# Side-chain replacements in an antibody Fv directed at SUMO

This site on small ubiquitin-related modifier (SUMO) posed a problem of mixed chemistry. Lysines, arginines and glutamates lay beside a small hydrophobic patch, so a binder had to cover nonpolar surface while compensating any charges it removed from water.

Target: MGDEKKSNETEHINLKVLGQDNAVVQFKIKKHTPLRKLMGAYCERAGLSMQVVRFRFDGTPINETDTPTSLGMEEGDTIEVYQQQTGGYC

Starting Fv: VH: QVQLQQSGAELVRPGTSVKVSCKASGYTFKNQDIQWIKQRPGQGLEWIGVIYLSNGKADYNANFKGKATLTADKSSSIVYMQLSSLTSDDSAVYFCARLFSKYTIYIAYWGQGTTLTVSS VL: DVVMTQTPLSLPVSLGDQASISCSSSQSSLEKYGYIYYHWYLQKPGQSPKLLIYKASNRYSGVPDRFSGSGSGTYFTLKISRVEAEDLGVYFCSQTTLDSTTFGGGTKLEIK

Computed backbone of the complex, before any changes:
Amino acid sequence: MGDEKKSNETEHINLKVLGQDNAVVQFKIKKHTPLRKLMGAYCERAGLSMQVVRFRFDGTPINETDTPTSLGMEEGDTIEVYQQQTGGYC
Amino acid sequence: QVQLQQSGAELVRPGTSVKVSCKASGYTFKNQDIQWIKQRPGQGLEWIGVIYLSNGKADYNANFKGKATLTADKSSSIVYMQLSSLTSDDSAVYFCARLFSKYTIYIAYWGQGTTLTVSS
Amino acid sequence: DVVMTQTPLSLPVSLGDQASISCSSSQSSLEKYGYIYYHWYLQKPGQSPKLLIYKASNRYSGVPDRFSGSGSGTYFTLKISRVEAEDLGVYFCSQTTLDSTTFGGGTKLEIK
Repeated sequence: MGDEKKSNETEHINLKVLGQDNAVVQFKIKKHTPLRKLMGAYCERAGLSMQVVRFRFDGTPINETDTPTSLGMEEGDTIEVYQQQTGGYC
Repeated sequence: QVQLQQSGAELVRPGTSVKVSCKASGYTFKNQDIQWIKQRPGQGLEWIGVIYLSNGKADYNANFKGKATLTADKSSSIVYMQLSSLTSDDSAVYFCARLFSKYTIYIAYWGQGTTLTVSS
Repeated sequence: DVVMTQTPLSLPVSLGDQASISCSSSQSSLEKYGYIYYHWYLQKPGQSPKLLIYKASNRYSGVPDRFSGSGSGTYFTLKISRVEAEDLGVYFCSQTTLDSTTFGGGTKLEIK
């Protein structure tokens, strides 16, 4: 008894979220879970609004419907967070 | 107002299948995740699984894999749960539920429940 | 998987008493995953569960201030400062992750 993997639905990967202050928060997520869940949780932890931040993987914006699988993410990959400039809304 | 309206009570025989519906309404909420929860009489709450309306994928509690199947019709905002190979252990109230928002991970809105009775 | 242990299973009280309910999680890595949160629900007789406290200590809209939540790590507590008749029912704690939910076994708050 040493293998924690039992089936596909228990398979998770760990992702890192890197803020502009170089703070890193780690998230455990299943490969088919929409990344909006991670983005929302990050914003709530950081006290940020989803409207003022952008999330990128390898420079590519992450859409709300993307999943770790749809973006080809692997264990230990990093998501970068950028604050959006004010005044571009409206 | 967020509302989750579930289909009516079911009385069914063992060995059959049943499909329970949950109709979501609320003009400010899109791409929501719908959870399903089982409650046997006098007992606690047991999470069945979640369906992500954005991609149609579902996650299940291992205890319900092969028992429950979650599907959705996005155009009508209806989510379905099918329970197969029914036994008396499936007799319970079933709730659909929704997170506070598509970005949160806590349930805030509950349907009224659908009572399922499996009886011979 | 995560096991939520809720105590007590039954809590008999007189109206006006203070009540305290505890919940613990088998998941010890909360600090590493700072997005795992704990919540409290009340199910009154014949009703669906309703959210009381989210993220350990935040009262949901419309919840009276006699309800308070606290705790960190794997242990957290719900307190009711002065129990009223409308507070009777079954209380459930819950832990959520990005893709799963777990409930505690429930605590029945009932009149002595």

All structures and changes in binding were predicted computationally, and none was confirmed by measurement. Numbering is sequential along each chain and follows no antibody scheme. Binder residues are labelled VH or VL, and unlabelled residues belong to SUMO. Each mutant was built on and compared with the reference, the best design up to that point.

## 1. VH p.Tyr52Ala + VH p.Asn55Gly + VL p.Asp99Thr

VH Tyr52 had packed against Thr33 and Pro34, VH Asn55 had grazed His32, and VL Asp99 had hydrogen-bonded to His12, Thr33 and the Lys30 backbone. The replacements were predicted to weaken binding greatly. No reliable pose emerged, possibly because two supports for the Thr33 region were removed together.

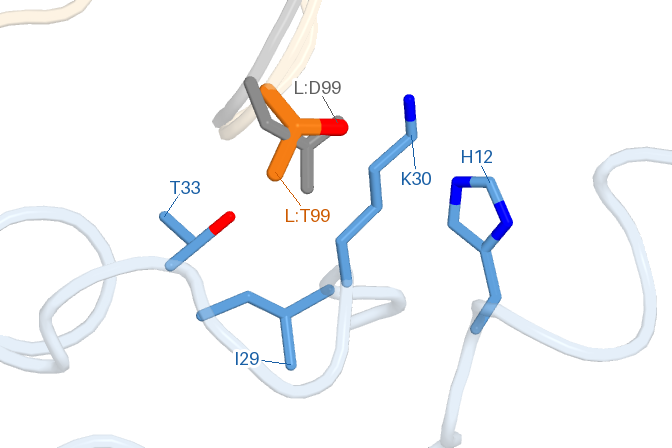
VL p.Asp99Thr near His12, Lys30 and Thr33, with the old side chain gray, the new one orange and target residues blue. Only one of the repeated predictions is pictured each time, with dashes for its possible hydrogen bonds; the text counts only contacts that most of the models share.

## 2. VL p.Lys32Gly

VL Lys32 had only brushed Gln26. Once glycine was introduced, the Fv became a tighter predicted binder and the new reference. Glycine made no persistent contact, so the gain may have reflected greater loop freedom or less positive charge near a basic surface.

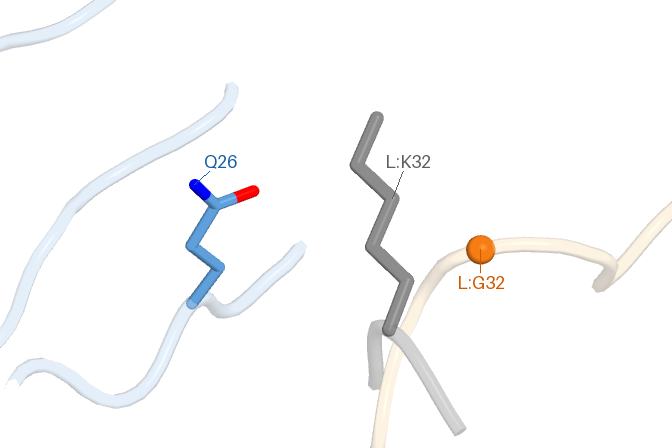
VL p.Lys32Gly near Gln26.

## 3. VH p.Asn31Thr + VL p.Tyr33Leu + VL p.Gly34Arg

VL Tyr33 had rested on Lys28, while VH Asn31 and VL Gly34 were peripheral. This mutant's predicted affinity sank below that of the reference. VH Thr31 and VL Leu33 made only glancing contacts, and VL Arg34 formed a backbone hydrogen bond with Gln26. Losing glycine's flexibility or adding a cation near Arg45 may have been costly.

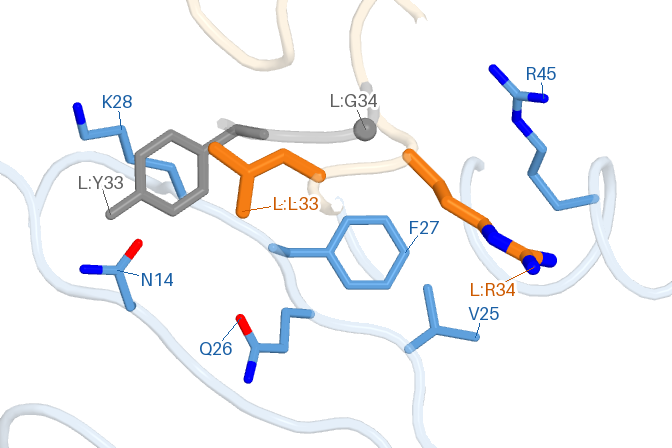
VL p.Tyr33Leu + VL p.Gly34Arg near Gln26, Lys28 and Arg45.

## 4. VH p.Asn55Gly + VL p.Leu98Ala + VL p.Asp99Tyr

VL Leu98 had packed against Ile29, Lys37 and Leu38. VH Asn55 had hydrogen-bonded to His32, and VL Asp99 to His12 and Lys30. The Fv ended up binding far worse in the model and could not be placed reliably. Alanine probably underfilled the hydrophobic patch, while tyrosine may have crowded a polar site.

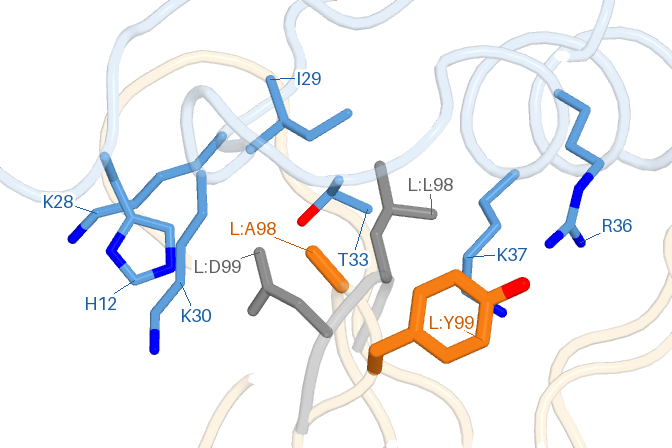
VL p.Leu98Ala + VL p.Asp99Tyr, laid onto the reference pose, near His12, Ile29, Lys30 and Lys37.

## 5. VH p.Asn31Ile + VH p.Ile105Tyr

VH Asn31 and VH Ile105 had scarcely reached Arg36 and Lys37, respectively. The calculation flagged affinity as reduced. VH Ile31 packed against Arg36, and VH Tyr105 engaged Lys37 and Ala41, but VH Tyr103 lost its Arg36 packing. The added bulk may have displaced a more useful contact.

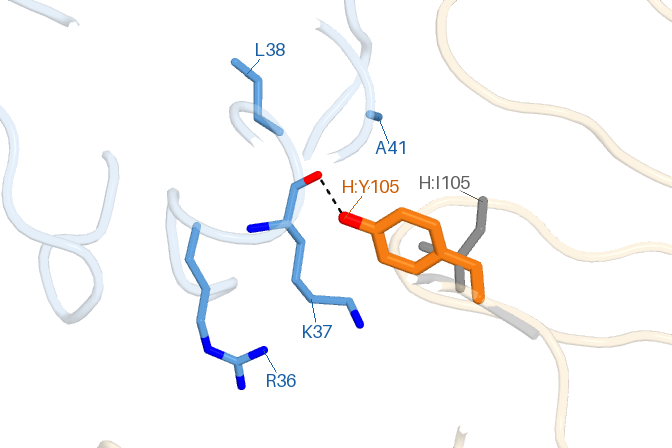
VH p.Ile105Tyr near Lys37 and Ala41.

## 6. VH p.Asn55Gln + VH p.Ala58Tyr

Both original residues had hydrogen-bonded to His32. The replacements left predicted binding about as it was and were not retained. VH Gln55 reached Pro34, Thr65 and Arg36, perhaps offsetting the contacts lost at His32 and Thr33.

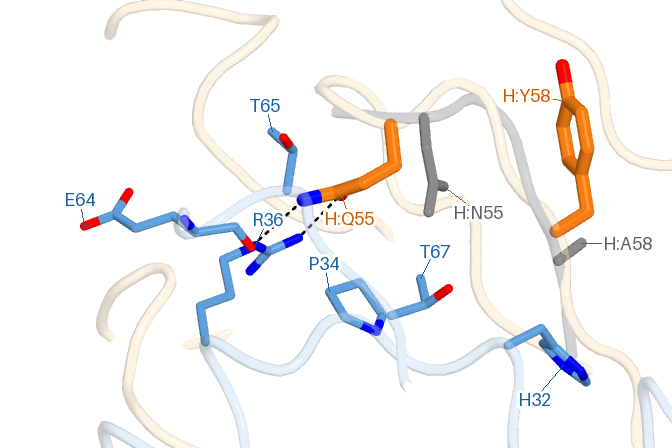
VH p.Asn55Gln + VH p.Ala58Tyr near His32, Pro34 and Arg36.

## 7. VH p.Ser54Asp + VH p.Lys102Gln + VL p.Tyr33Asn

VH Ser54 had grazed Arg36, VH Lys102 had contacted Arg36 and paired with Glu64, and VL Tyr33 had rested on Lys28. With these replacements, the Fv became a tighter predicted binder, and all three were carried forward. VH Asp54 formed a salt bridge with Arg36, which VH Gln102 still held. Better charge matching there plausibly outweighed the lost Glu64 bridge and Lys28 packing.

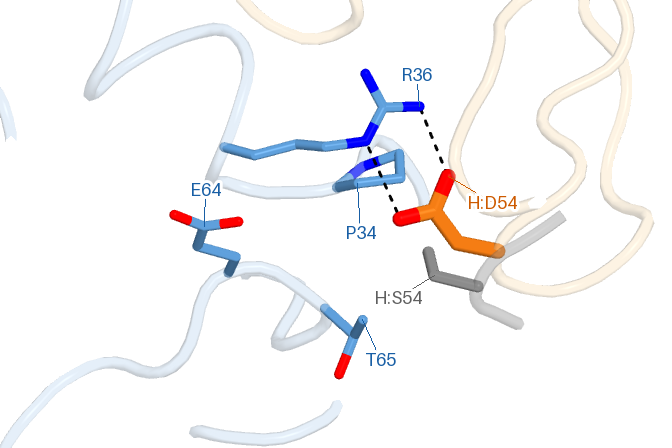
VH p.Ser54Asp near Pro34 and Arg36.

## 8. VH p.Asp33Asn + VH p.Lys57Tyr + VL p.Asn33Arg

VH Asp33 had formed salt bridges with Arg36 and Lys37, VH Lys57 had leaned on His32, and VL Asn33 was peripheral. Computed affinity fell far below that of the reference. VH Tyr57 kept the His32 contact and VL Arg33 remained peripheral, but VH Asn33 lost both bridges, suggesting that a neutral amide could not substitute for the carboxylate.

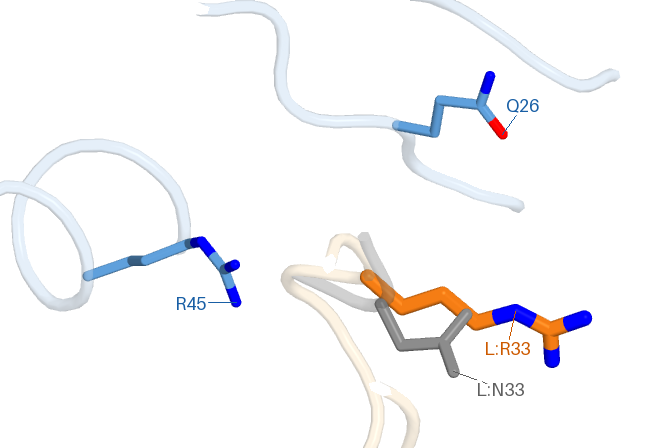
VL p.Asn33Arg near Gln26 and Arg45.

## 9. VH p.Gln102Tyr + VL p.Tyr35Ile + VL p.Leu98Glu

VH Gln102 had held Arg36, VL Tyr35 had covered Phe27, and VL Leu98 had contacted Ile29, Lys37 and Leu38. The mutant ended up with far worse predicted binding. Arg36 and Phe27 stayed engaged, but VL Glu98 no longer packed against Ile29 or Leu38. A carboxylate was probably ill suited to that nonpolar patch.

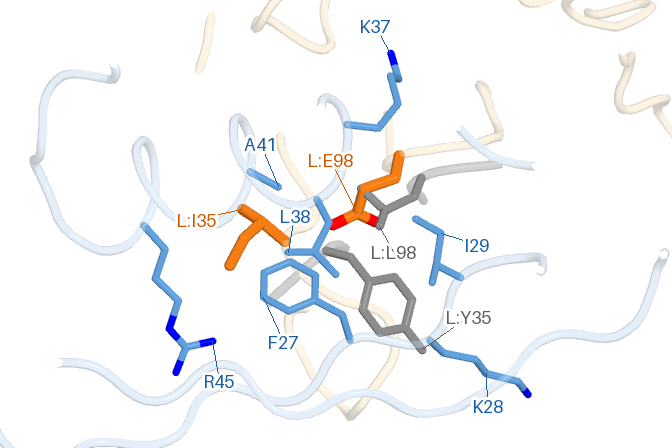
VL p.Tyr35Ile + VL p.Leu98Glu near Phe27, Ile29 and Leu38.

## 10. VH p.Tyr52His + VH p.Lys57Ser + VL p.Asp99Ser

VH Tyr52 had covered Thr33, Pro34 and Lys37, VH Lys57 had touched His32, and VL Asp99 had bonded to His12 and Lys30. Predicted affinity went down. Both serines formed hydrogen bonds, but VH His52 missed Lys37, the His12 bond disappeared, and VH Asp59 lost its Lys30 salt bridge. These losses probably added up.

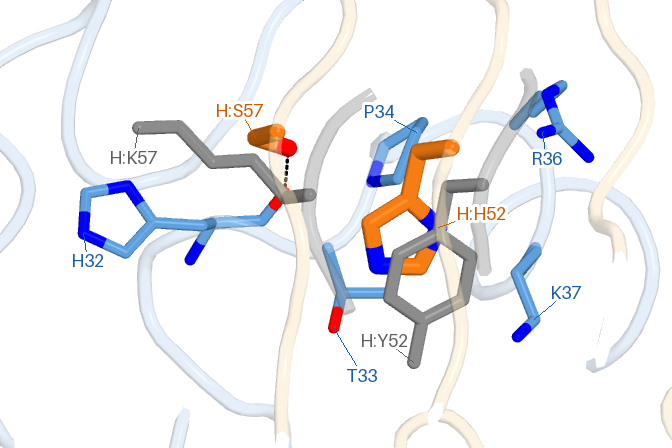
VH p.Tyr52His + VH p.Lys57Ser near His32, Thr33 and Pro34.

## 11. VH p.Asn31Gln + VH p.Asp33Ile + VH p.Tyr52Asp

VH Asn31 had been peripheral, VH Asp33 had paired with Arg36 and Lys37, and VH Tyr52 had covered Thr33, Pro34 and Lys37. The modelled effect was to weaken binding severely, with no dependable pose. Removing both the bridging acid and the aromatic ring was the likely cause.

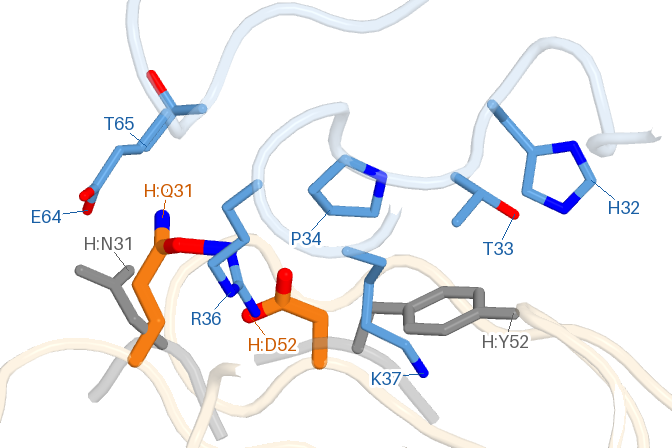
VH p.Asn31Gln + VH p.Tyr52Asp near Pro34, Arg36 and Lys37.

## 12. VH p.Leu99Glu + VL p.Tyr35Trp

VH Leu99 had hardly reached Lys37, and VL Tyr35 had rested on Phe27. Once both were replaced, the Fv became a tighter predicted binder and the new reference. VH Glu99 formed a salt bridge with Lys37, and the larger ring of VL Trp35 spanned Phe27 and Lys28. Either could have contributed.

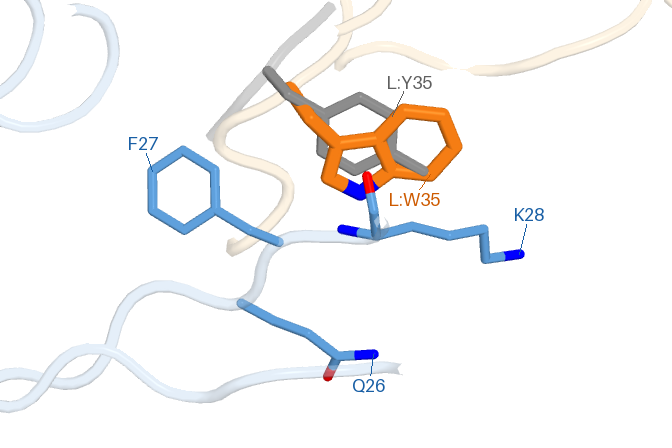
VL p.Tyr35Trp near Phe27 and Lys28.

## 13. VH p.Asp54Glu + VL p.Gly34Val + VL p.Leu98Tyr

VH Asp54 had paired with Arg36, VL Gly34 had bonded to the Gln26 backbone, and VL Leu98 had filled the hydrophobic patch. Predicted affinity sank far below that of the reference. VH Glu54 kept its bridge, but VL Val34 lost the Gln26 bond, VL Tyr98 missed Leu38, and VL Asp99 lost its Lys30 hydrogen bond. Extra bulk may have shifted both VL loops.

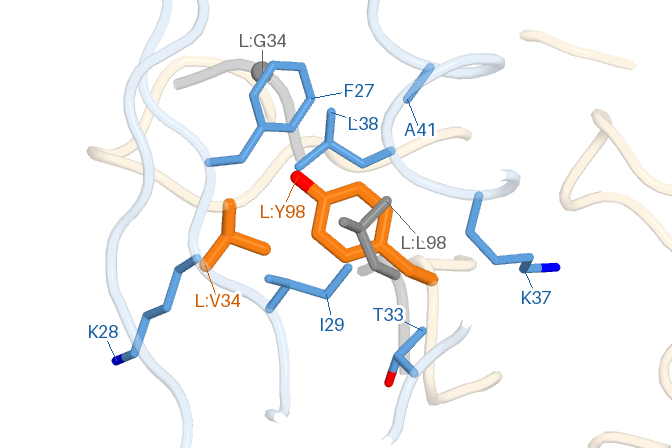
VL p.Gly34Val + VL p.Leu98Tyr near Lys28, Ile29 and Leu38.

## 14. VH p.Asp54Asn + VH p.Tyr103Lys

VH Asp54 had paired with Arg36, while VH Tyr103 had packed against Arg36 and Met50 and hydrogen-bonded to Glu64. The Fv ended up binding far worse in the model. The salt bridge vanished, and VH Lys103 merely brushed Gly40. Lost packing and a more positive surface facing Arg36 probably both mattered.

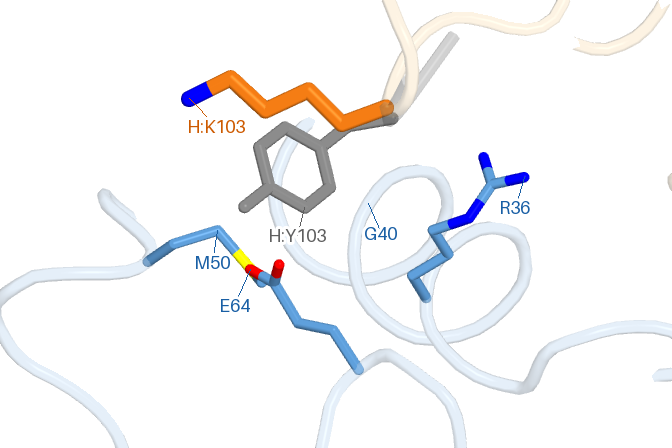
VH p.Tyr103Lys near Arg36, Met50 and Glu64.

## 15. VH p.Asp54Ser + VL p.Gly34Asp + VL p.Trp35Tyr

VH Asp54 had engaged Arg36, VL Gly34 had bonded to Gln26, and VL Trp35 had spanned Phe27 and Lys28. The calculation marked affinity as lower. VL Asp34 added contacts with Val25 and Arg45, and VL Tyr35 covered Phe27 and Ala41, but these apparently did not compensate for losing the Arg36 bridge or the flexible glycine.

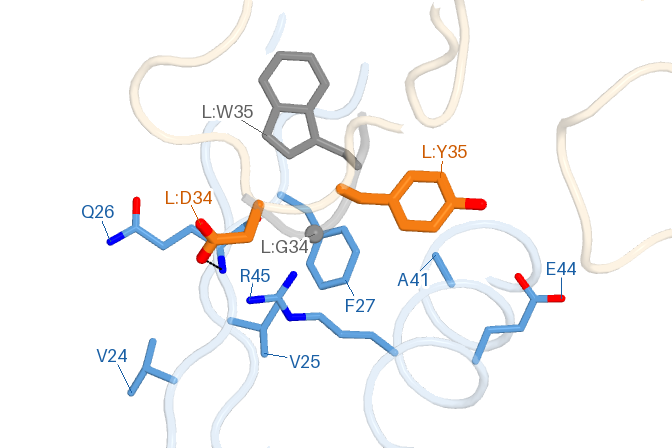
VL p.Gly34Asp + VL p.Trp35Tyr near Gln26, Phe27 and Arg45.

## 16. VH p.Asp33Leu + VH p.Tyr103Leu

VH Asp33 had paired with Arg36 and Lys37, and VH Tyr103 had contacted Arg36, Met50 and Glu64. The two leucines were predicted to weaken binding greatly. VH Leu33 packed against Lys37, and VH Leu103 made only faint contacts. Nonpolar side chains probably left the target's charges poorly compensated.

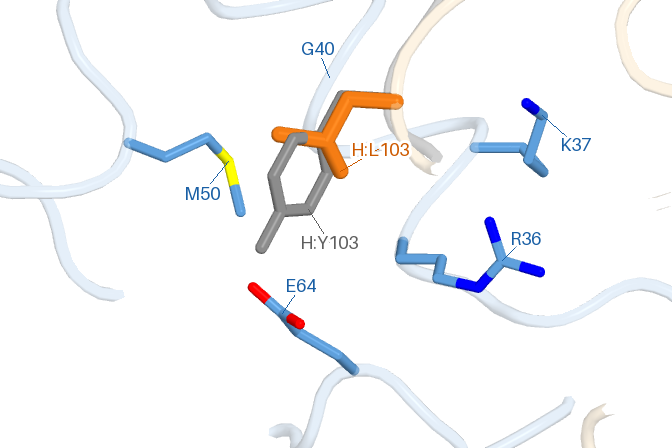
VH p.Tyr103Leu near Arg36, Met50 and Glu64.

## 17. VH p.Ile105Phe + VL p.Trp35Tyr + VL p.Tyr37Glu

VH Ile105 had grazed Lys37, VL Trp35 had covered Phe27 and Lys28, and VL Tyr37 had brushed Ala41 and Arg45. With these replacements, the Fv became a tighter predicted binder and the new reference. VL Tyr35 hydrogen-bonded to Glu44, and VH Gln102 and VH Thr104 gained backbone bonds to Lys37, suggesting better loop seating. The contacts explained the gain only partly, since VH Phe105 remained marginal and VL Glu37 sat near the like-charged Glu44.

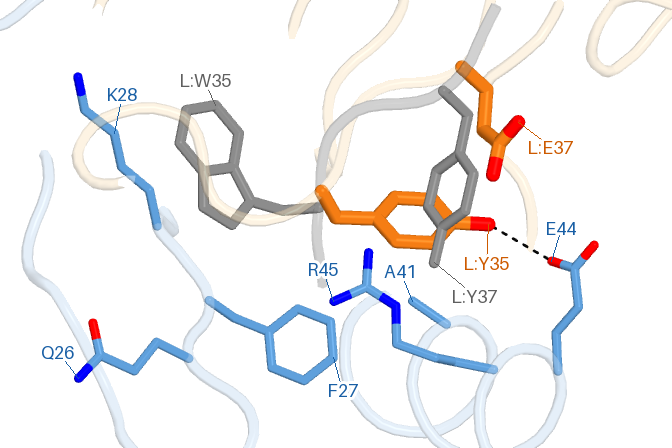
VL p.Trp35Tyr + VL p.Tyr37Glu near Phe27, Glu44 and Arg45.

## 18. VH p.Tyr52Trp + VH p.Lys57Pro + VH p.Glu99Tyr

VH Tyr52 had bonded to Thr33 and covered Pro34, VH Lys57 had grazed His32, and VH Glu99 had paired with Lys37. Computed affinity dropped far below that of the reference. Both new aromatic rings packed against Lys37, but the salt bridge was lost, as was the bond from VL Tyr35 to Glu44. Packing apparently could not replace charge pairing, and proline may also have strained its loop.

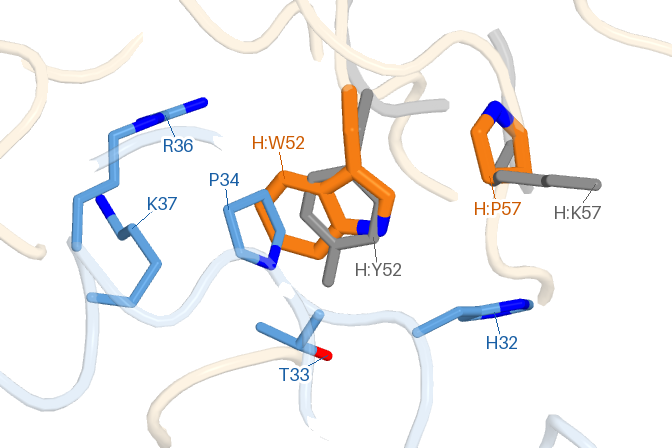
VH p.Tyr52Trp + VH p.Lys57Pro near His32, Pro34 and Lys37.

## Final design and site preferences

Mutant 17 was the best design and was predicted to bind far better than the starting Fv. It carried VH p.Ser54Asp + p.Leu99Glu + p.Lys102Gln + p.Ile105Phe and VL p.Lys32Gly + p.Tyr33Asn + p.Tyr37Glu.

Final Fv: VH: QVQLQQSGAELVRPGTSVKVSCKASGYTFKNQDIQWIKQRPGQGLEWIGVIYLDNGKADYNANFKGKATLTADKSSSIVYMQLSSLTSDDSAVYFCAREFSQYTFYIAYWGQGTTLTVSS VL: DVVMTQTPLSLPVSLGDQASISCSSSQSSLEGNGYIEYHWYLQKPGQSPKLLIYKASNRYSGVPDRFSGSGSGTYFTLKISRVEAEDLGVYFCSQTTLDSTTFGGGTKLEIK

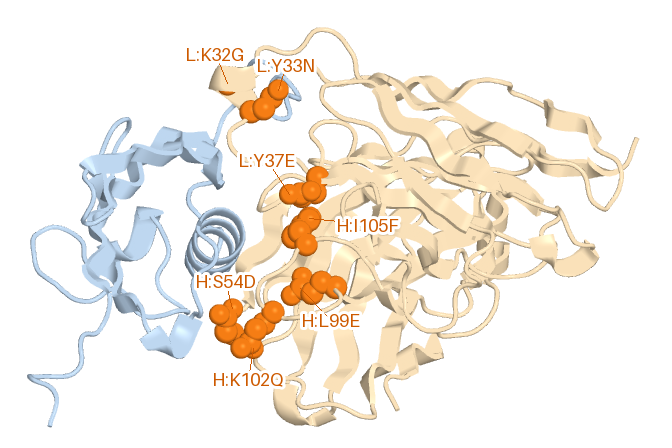
The final complex, with SUMO pale blue, the Fv pale orange and side chains differing from the start as orange spheres.

The predictions favored acids at VH 33, 54 and 99 around Arg36 and Lys37, flanked by VH Tyr52 on Thr33 and Pro34 and by VH Tyr103 on Arg36, Met50 and Glu64. They also favored leucine at VL 98 for the hydrophobic patch, aspartate at VL 99 for hydrogen bonds around Lys30, an aromatic ring at VL 35 on Phe27, and glycine at VL 32 and 34.

They disfavored mutants that neutralized those acids, replaced either VH tyrosine, or made VL 98 smaller, larger or charged, even when new contacts appeared. Only VL p.Lys32Gly was tested alone, so the other preferences remained inferences from combined replacements.